# Minibinder design against a Rubellimicrobium DUF6455 protein

The target is a DUF6455 domain-containing protein from Rubellimicrobium, possibly a single domain of it.

Target sequence: MTLSERLDAWRERRELRREFARVTSDEIDDYGLSYGEFRALALMPTEQLARMDEMARINGLDPARLDRDRALRIAAALTCTRCREQGRCREALDGGALAPETGFCPNVETYRMLAAE

Starting binder: NLSSEEQNELIREFIEEQFGGKSEEEKEELVKLMKRIVLESAGAEEDGEVTFEQFDEGVDIFTRFMLFLARISR

The predicted pose of the binder on its target:
């Protein structure tokens, strides 16, 4: 396949304009992230974000509070991508874990502190 | 391989196509971010050439990161 043919195929990919319109101008930033950190967030499964929100709720934090400071949301998400307890997290949430049972989560202190504000 | 200038042309084209409704200032920030991701994903220097496969991987990472941002914006 020639370079020109590759470029044409690339251009024919489905348009993403509707999804990208939701990103506001103050969100267009590199956040001080390394490439590895960009990649970790880019590849983060949607299910993992949902578990992050559920862990926050269990620990008294409305997940929407993380949206007040985008950098805080990103930092918490990065911590979650580095977590070695993801299987334990899935099992605990599926089993109806309560806050005392979530101490393994590397974000739990963040969630509890924000909930106390 | 794609020269730095060829990368810039493709990146600008992508940004105009996918982010055409944004201001010129916003599009310039997106161009800079996308170029950084392409180069870093390839392990290339600032004016370095990349293969099309390396460029495409950088575009994919950039796209997925922008979708991540959209998701956490609700």
């Amino acid at each position: 396949m020639t370079l020109s043919e590759r470029l044409d195929a690339w251009r024919e990919r489905r348009e993403l304009r509707r999804e990208f319109a939701r990103v506001t101008s103050d969100e267009i930033d590199d956040y001080g992230l390394s490439y590895g950190e960009f990649r970790a967030l880019a590849l983060m499964p949607t299910e993992q974000l949902a578990r992050m929100d559920e862990m926050a709720r269990i620990n008294g934090l409305d997940p929407a509070r993380l949206d007040r400071d985008r950098a805080l949301r990103i930092a918490a998400a990065l911590t979650c991508t580095r977590c070695r307890e993801q299987g334990r997290c899935r099992e605990a949430l599926d089993g109806g874990a309560l806050a005392p049972e979530t101490g393994f989560c590397p974000n739990v202190e963040t969630y509890r502190m924000l909930a106390a504000e | 391989n794609l020269s730095s200038e060829e990368q810039n042309e493709l990146i600008r084209e992508f940004i105009e196509e996918q982010f055409g409704g944004k201001s010129e200032e916003e599009k310039e920030e997106l161009v800079k971010l996308m170029k950084r991701i392409v180069l870093e994903s390839a392990g290339a220097e600032e004016d370095g050439e990349v293969t099309f496969e390396q460029f495409d991987e950088g575009v994919d990472i950039f796209t997925r990161f922008m979708l991540f941002l959209a998701r956490i914006s609700r």

All structures and outcomes here are computed predictions, and none comes from measurement.

## Trial 1: I61S

The binder with I61S is a far poorer predicted binder than the starting design. In helix 3, I61 rests against the target's Y35, F38 and R39, and with serine there the complex has no reliable pose. A small hydroxyl side chain probably cannot fill this largely aromatic patch, so isoleucine stays.

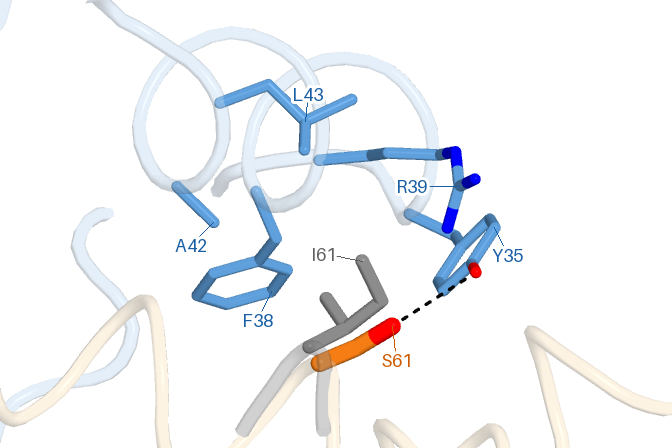
I61S with target Y35, F38, R39, A42 and L43; close-ups show the old side chain in gray, the new one in orange and target residues in blue. In every panel, a dashed line is a polar contact in that particular model; some don't hold up in repeat predictions, and the text doesn't count them.

## Trial 2: D56E and R64Q

Together, D56E and R64Q leave predicted binding about the same. Both lie in helix 3, where glutamate keeps the aspartate's salt bridge to target R13 and glutamine lies against target A42 as arginine does. Each replacement seems to preserve the chemistry in use, and neither is kept.

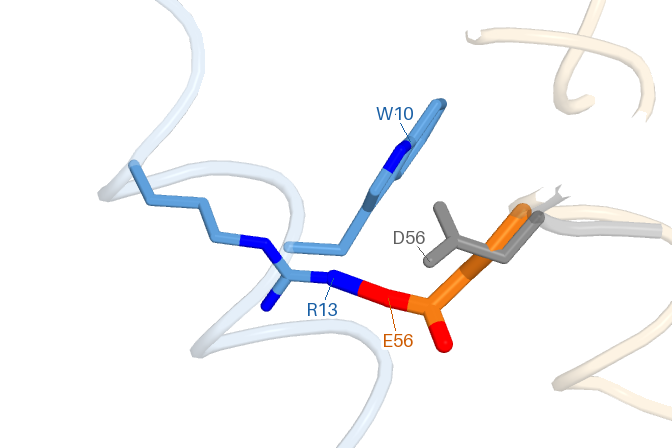
D56E beside target W10 and R13.

## Trial 3: F19S

F19S ranks about level with the best design so far and is not adopted. The binder's F19, in the loop after helix 1, leans on target F20, whereas serine makes no lasting contact. This aromatic pairing appears dispensable, perhaps because binder Q18, M66 and L67 also cover F20.

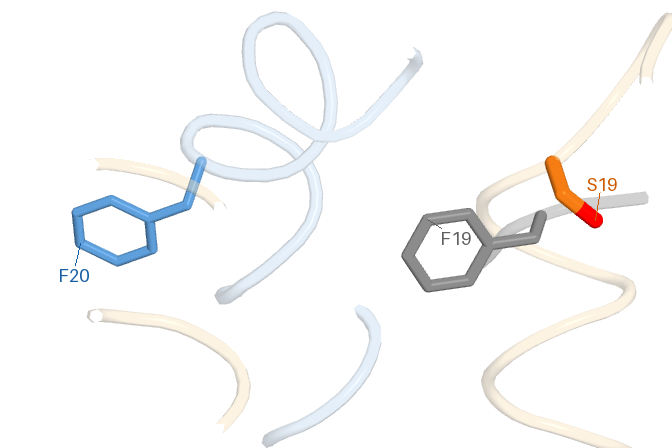
F19S and the target's F20.

## Trial 4: L30K

No real change in binding is predicted for L30K. Leucine in helix 2 touches target I28, and so does lysine, whose long aliphatic stem can plausibly stand in for it. The design keeps leucine.

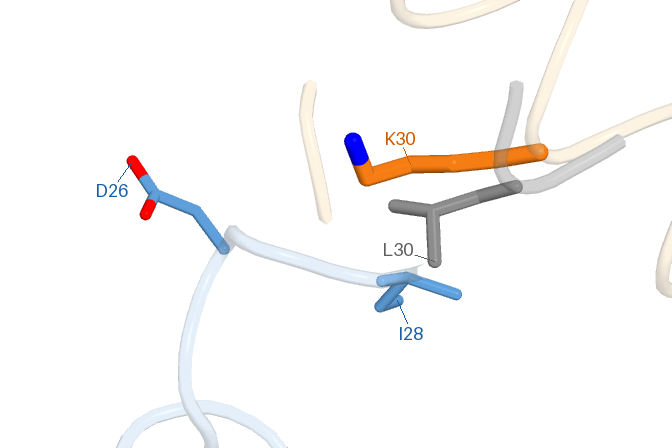
L30K near target D26 and I28.

## Trial 5: E53F

With E53F the ranking hardly moves. The helix 3 glutamate forms a salt bridge with target R6, while phenylalanine finds no steady partner. That ion pair evidently contributes little, as is common where water competes for the charges. The replacement is dropped.

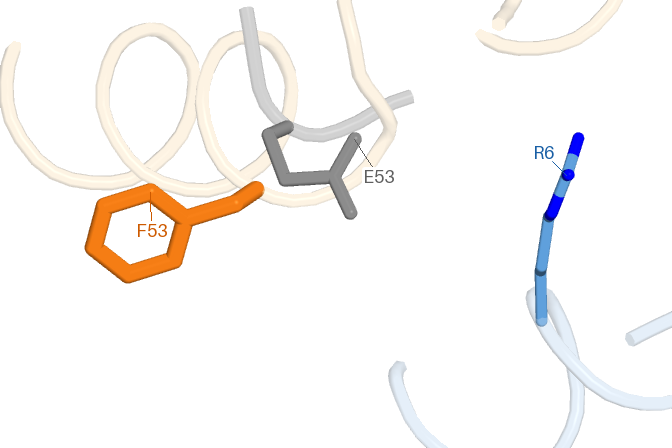
E53F and the target's R6.

## Trial 6: L30V and F65A

The pair L30V and F65A is predicted to impair binding severely and is discarded. Beforehand, binder L30 touches target I28, and F65 of helix 3 sits among target Y31, L33, F38 and L41. Afterwards no pose can be assigned with confidence. Removing a ring from that hydrophobic pocket is the likelier cause, since position 30 tolerates lysine, but valine is not tested alone.

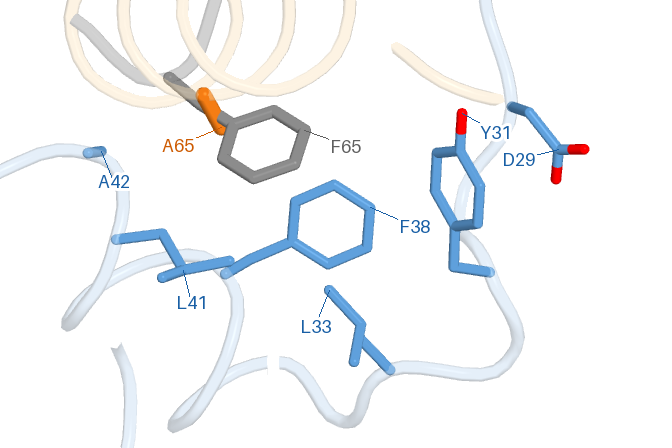
F65A amid target D29, Y31, L33, F38, L41 and A42.

## Trial 7: I37Q and F68Y

A design carrying I37Q and F68Y ranks lower. In helix 2, I37 contacts target Y35 and F38, and glutamine retains only F38. In helix 3, F68 contacts target L41, L49 and A77, and tyrosine loses A77. Both replacements bring polar groups to nonpolar surfaces, so either could be responsible, and neither is retained.

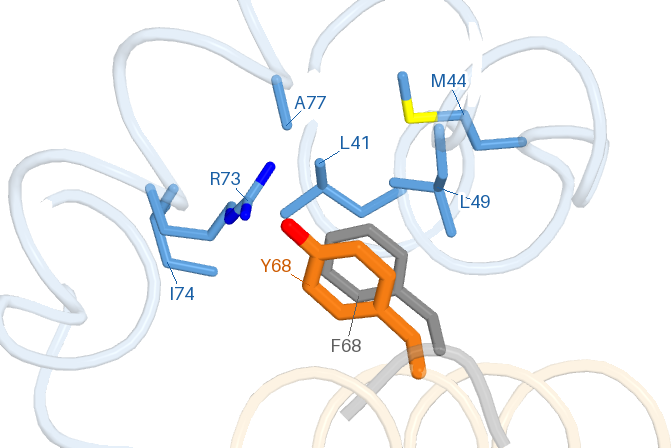
F68Y with target L41, M44, L49, R73, I74 and A77.

## Trial 8: A70V

A70V makes an equally good predicted binder, with no clear advantage. Alanine in helix 3 only grazes target E19, R22 and V23, while the larger valine settles against R22. Extra nonpolar contact with a flexible, charged residue apparently earns little, and alanine remains.

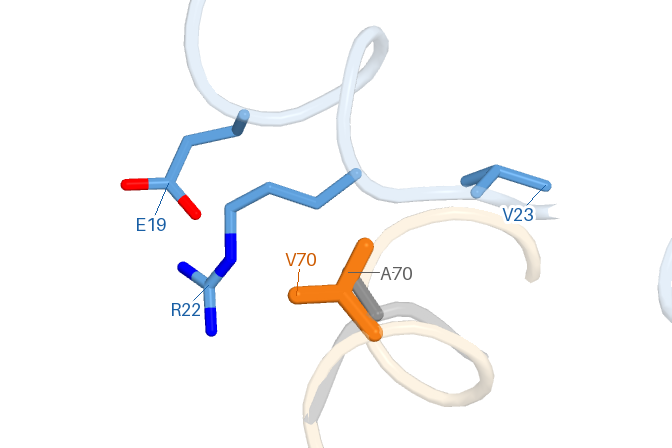
A70V next to target E19, R22 and V23.

## Trial 9: E13R and F68Y

Combining E13R with F68Y gives a poorer predicted binder, which is set aside. E13 in helix 1 forms a salt bridge with target R11; arginine loses it and merely brushes target L7. The binder's salt bridges to target R6 and R13 also disappear, and Y68 again misses target A77. Tyrosine's recurrence in lower-ranked designs casts suspicion on its hydroxyl, but a positive charge facing this arginine-rich helix could also explain the result.

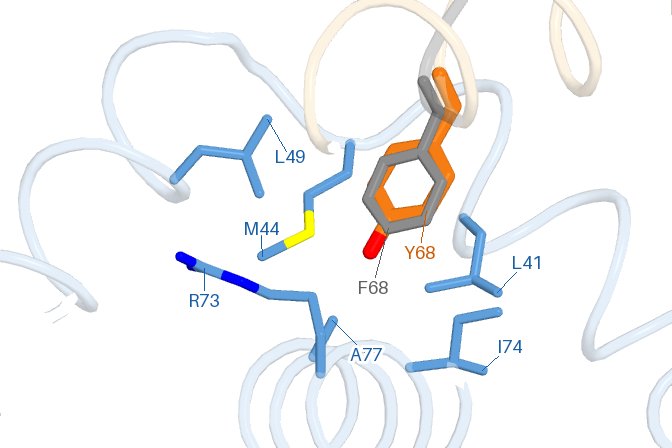
F68Y surrounded by target L41, M44, L49, R73, I74 and A77.

## Trial 10: E29R

E29R is predicted to improve binding and becomes the best design so far. The glutamate in helix 2 scarcely reaches target I28. Arginine lies against it and hydrogen-bonds to the backbone of target S25 and I28, as well as to the S25 side chain. This stretch of the target is acidic, with D26, E27, D29 and D30, so exchanging a negative charge for a long, positive hydrogen-bond donor probably suits it on both counts.

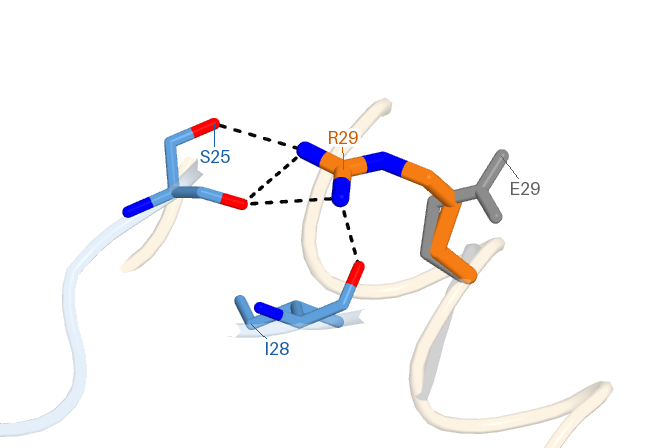
E29R with target S25 and I28.

## Trial 11: V59T and I72T

Adding V59T and I72T yields a better predicted binder, and both are carried forward. In helix 3, threonine preserves valine's contact with target W10 and adds a hydrogen bond to it. In the C-terminal loop, I72 touches target R73 and I74, whereas T72 contacts L49 and R73 and hydrogen-bonds to R70 through backbone and side chain. Threonine offers a hydroxyl while remaining branched, which may suit these partly polar sites. The trial cannot divide the credit.

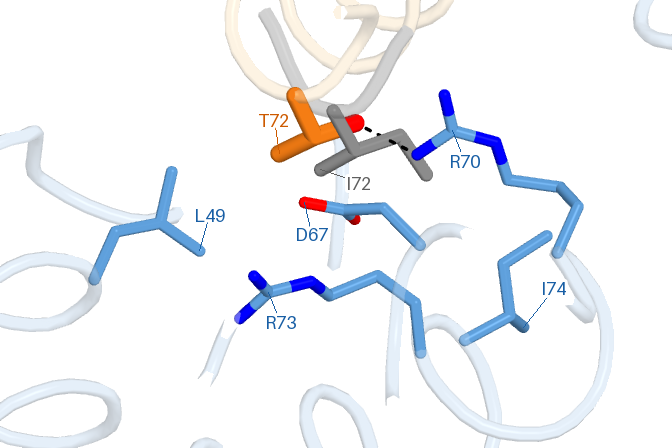
I72T among target L49, D67, R70, R73 and I74.

## Trial 12: R29F and R36N

R29F with R36N ranks below the best design so far, so both arginines stay in helix 2. F29 lies against target S25, I28 and D29 but cannot make the hydrogen bonds of R29. R36 forms a salt bridge with target D30, bonds to the L33 backbone and touches F38, and the shorter asparagine holds none of these. The acidic loop seems to prefer positive donors, although the separate costs are unknown.

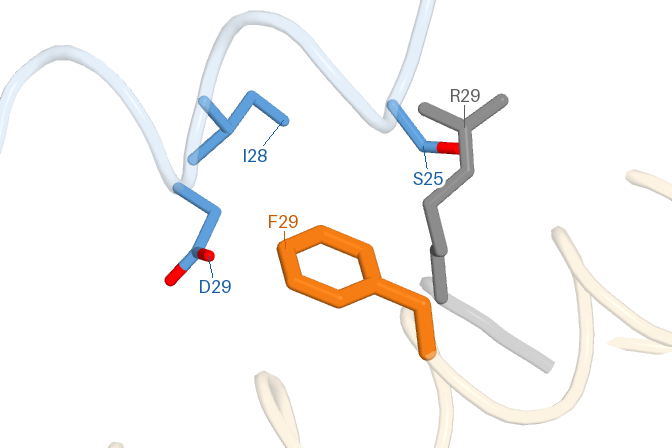
R29F against target S25, I28 and D29.

## Trial 13: F14E and I37Y

Predicted binding is greatly impaired by F14E and I37Y, and neither is kept. In helix 1, glutamate maintains the contacts of F14 with target W10 and R14, even adding a salt bridge to R14. Y37 touches target F38 but loses Y35, as Q37 does, and binder R29 loses part of its hold on target S25 and I28. A bulky ring may displace helix 2, though a charge beside W10 could also be costly.

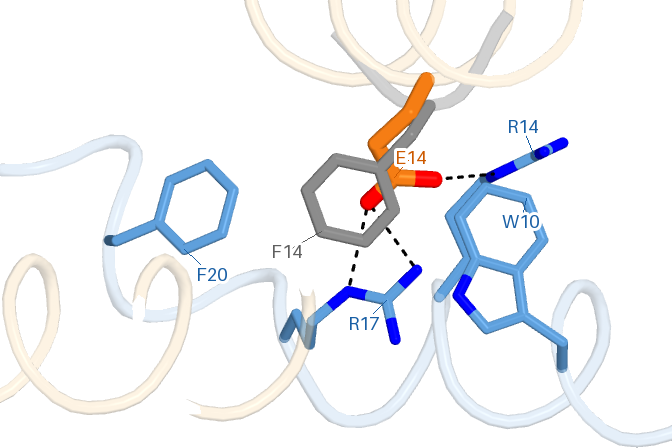
F14E with target W10, R14, R17 and F20.

## Trial 14: F52E and T72I

The ranking is essentially unchanged by F52E and T72I, which are not taken forward. F52 in helix 3 covers target L3, R6, L7 and W10; glutamate trades this for a salt bridge to R6 and a hydrogen bond to the target's M1 backbone. I72 keeps the backbone bond to target R70 but lacks threonine's side-chain bond. Unless the effects cancel, neither the ring at 52 nor the hydroxyl at 72 is essential, which hints that V59T matters more in trial 11.

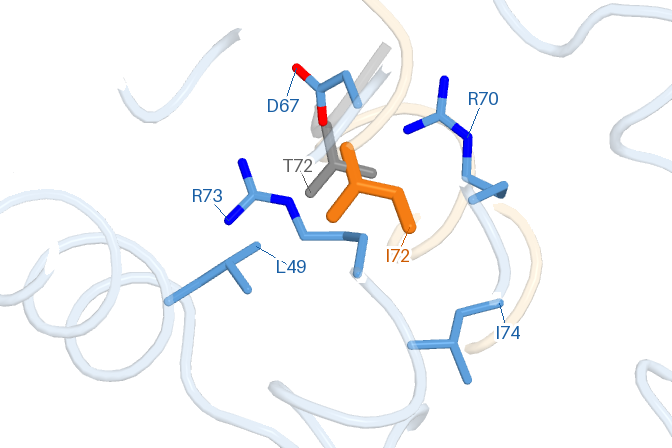
T72I among target L49, D67, R70, R73 and I74.

## Trial 15: F14N and D56E

F14N plus D56E is predicted to bind about as well as the best design so far, which stands. Asparagine still touches target W10 and R14, and E56 again pairs with target R13. Position 14 therefore seems not to need a ring. That points toward I37Y in trial 13, without clearing the charge introduced by F14E.

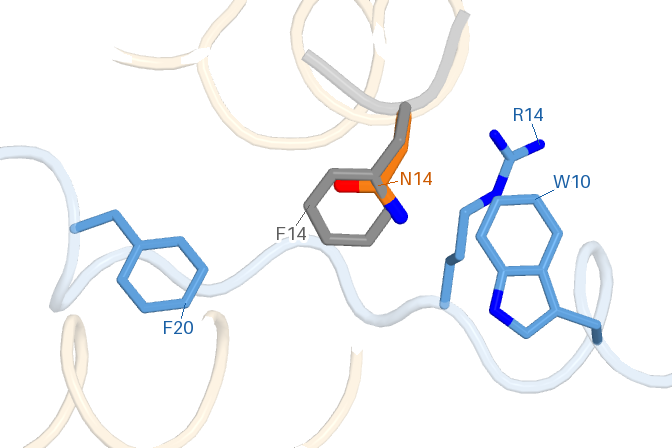
F14N beside target W10, R14 and F20.

## Trial 16: G20P and K22A

The design with G20P and K22A ranks higher, and both replacements are kept. They sit in the loop between binder helices 1 and 2. Neither glycine nor proline makes steady contact with the target, and alanine gives up lysine's hydrogen bond to the target's V23 backbone, only skimming S25. The direct contacts do not explain the gain.

Nearby, binder F19 moves from target F20 to S25, E26 bonds to the target's D26 backbone, and R29 gains a salt bridge with target D29. Proline may stiffen the loop in a helpful shape, but its effect is not isolated.

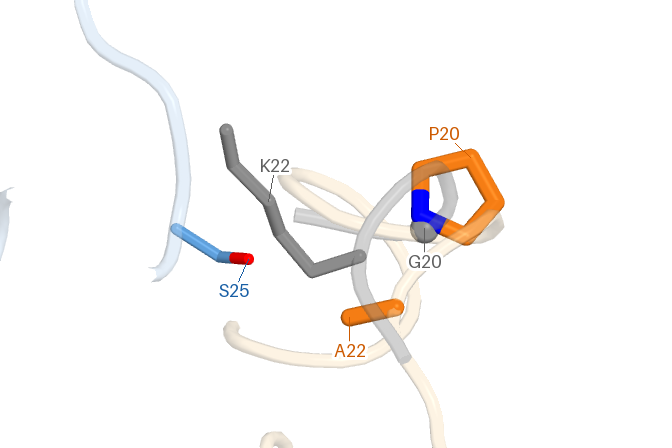
K22A and G20P near target S25, with the old binder superposed on the new pose.

## The resulting design

The best design overall carries G20P, K22A, E29R, V59T and I72T. It is a far better predicted binder than the start, and its interface is modelled with confidence.

Final binder: NLSSEEQNELIREFIEEQFPGASEEEKERLVKLMKRIVLESAGAEEDGEVTFEQFDEGTDIFTRFMLFLARTSR

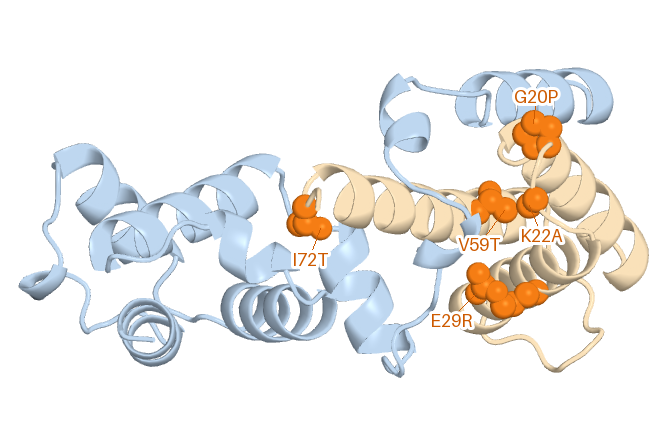
The whole final complex, with the target in pale blue, the binder in pale orange and side chains that differ from the start as orange spheres.

## What this target wants from a binder

The predictions favor a hydrophobic face on helix 3, with I61 against target F38 and R39 and F65 in the pocket of Y31, L33, F38 and L41. They also favor keeping binder I37 on target Y35 and F38, and F68 reaching target A77. Only I61 is tested alone, so the others are less certain.

Around this core, the target's acidic stretch from S25 to D30 favors arginine at binder position 29, and probably at 36. Threonines at 59 and 72 help as a pair, bonding to target W10 and R70, as do proline and alanine at 20 and 22. Glutamate at 13 is a sensible partner for target R11. Positions 19, 30, 52, 53, 56, 64 and 70 tolerate at least one alternative, as does 14 with asparagine.

The predictions argue against shrinking 61 or 65, placing glutamine or tyrosine at 37, adding a hydroxyl at 68, and removing the positive charges that face the acidic loop.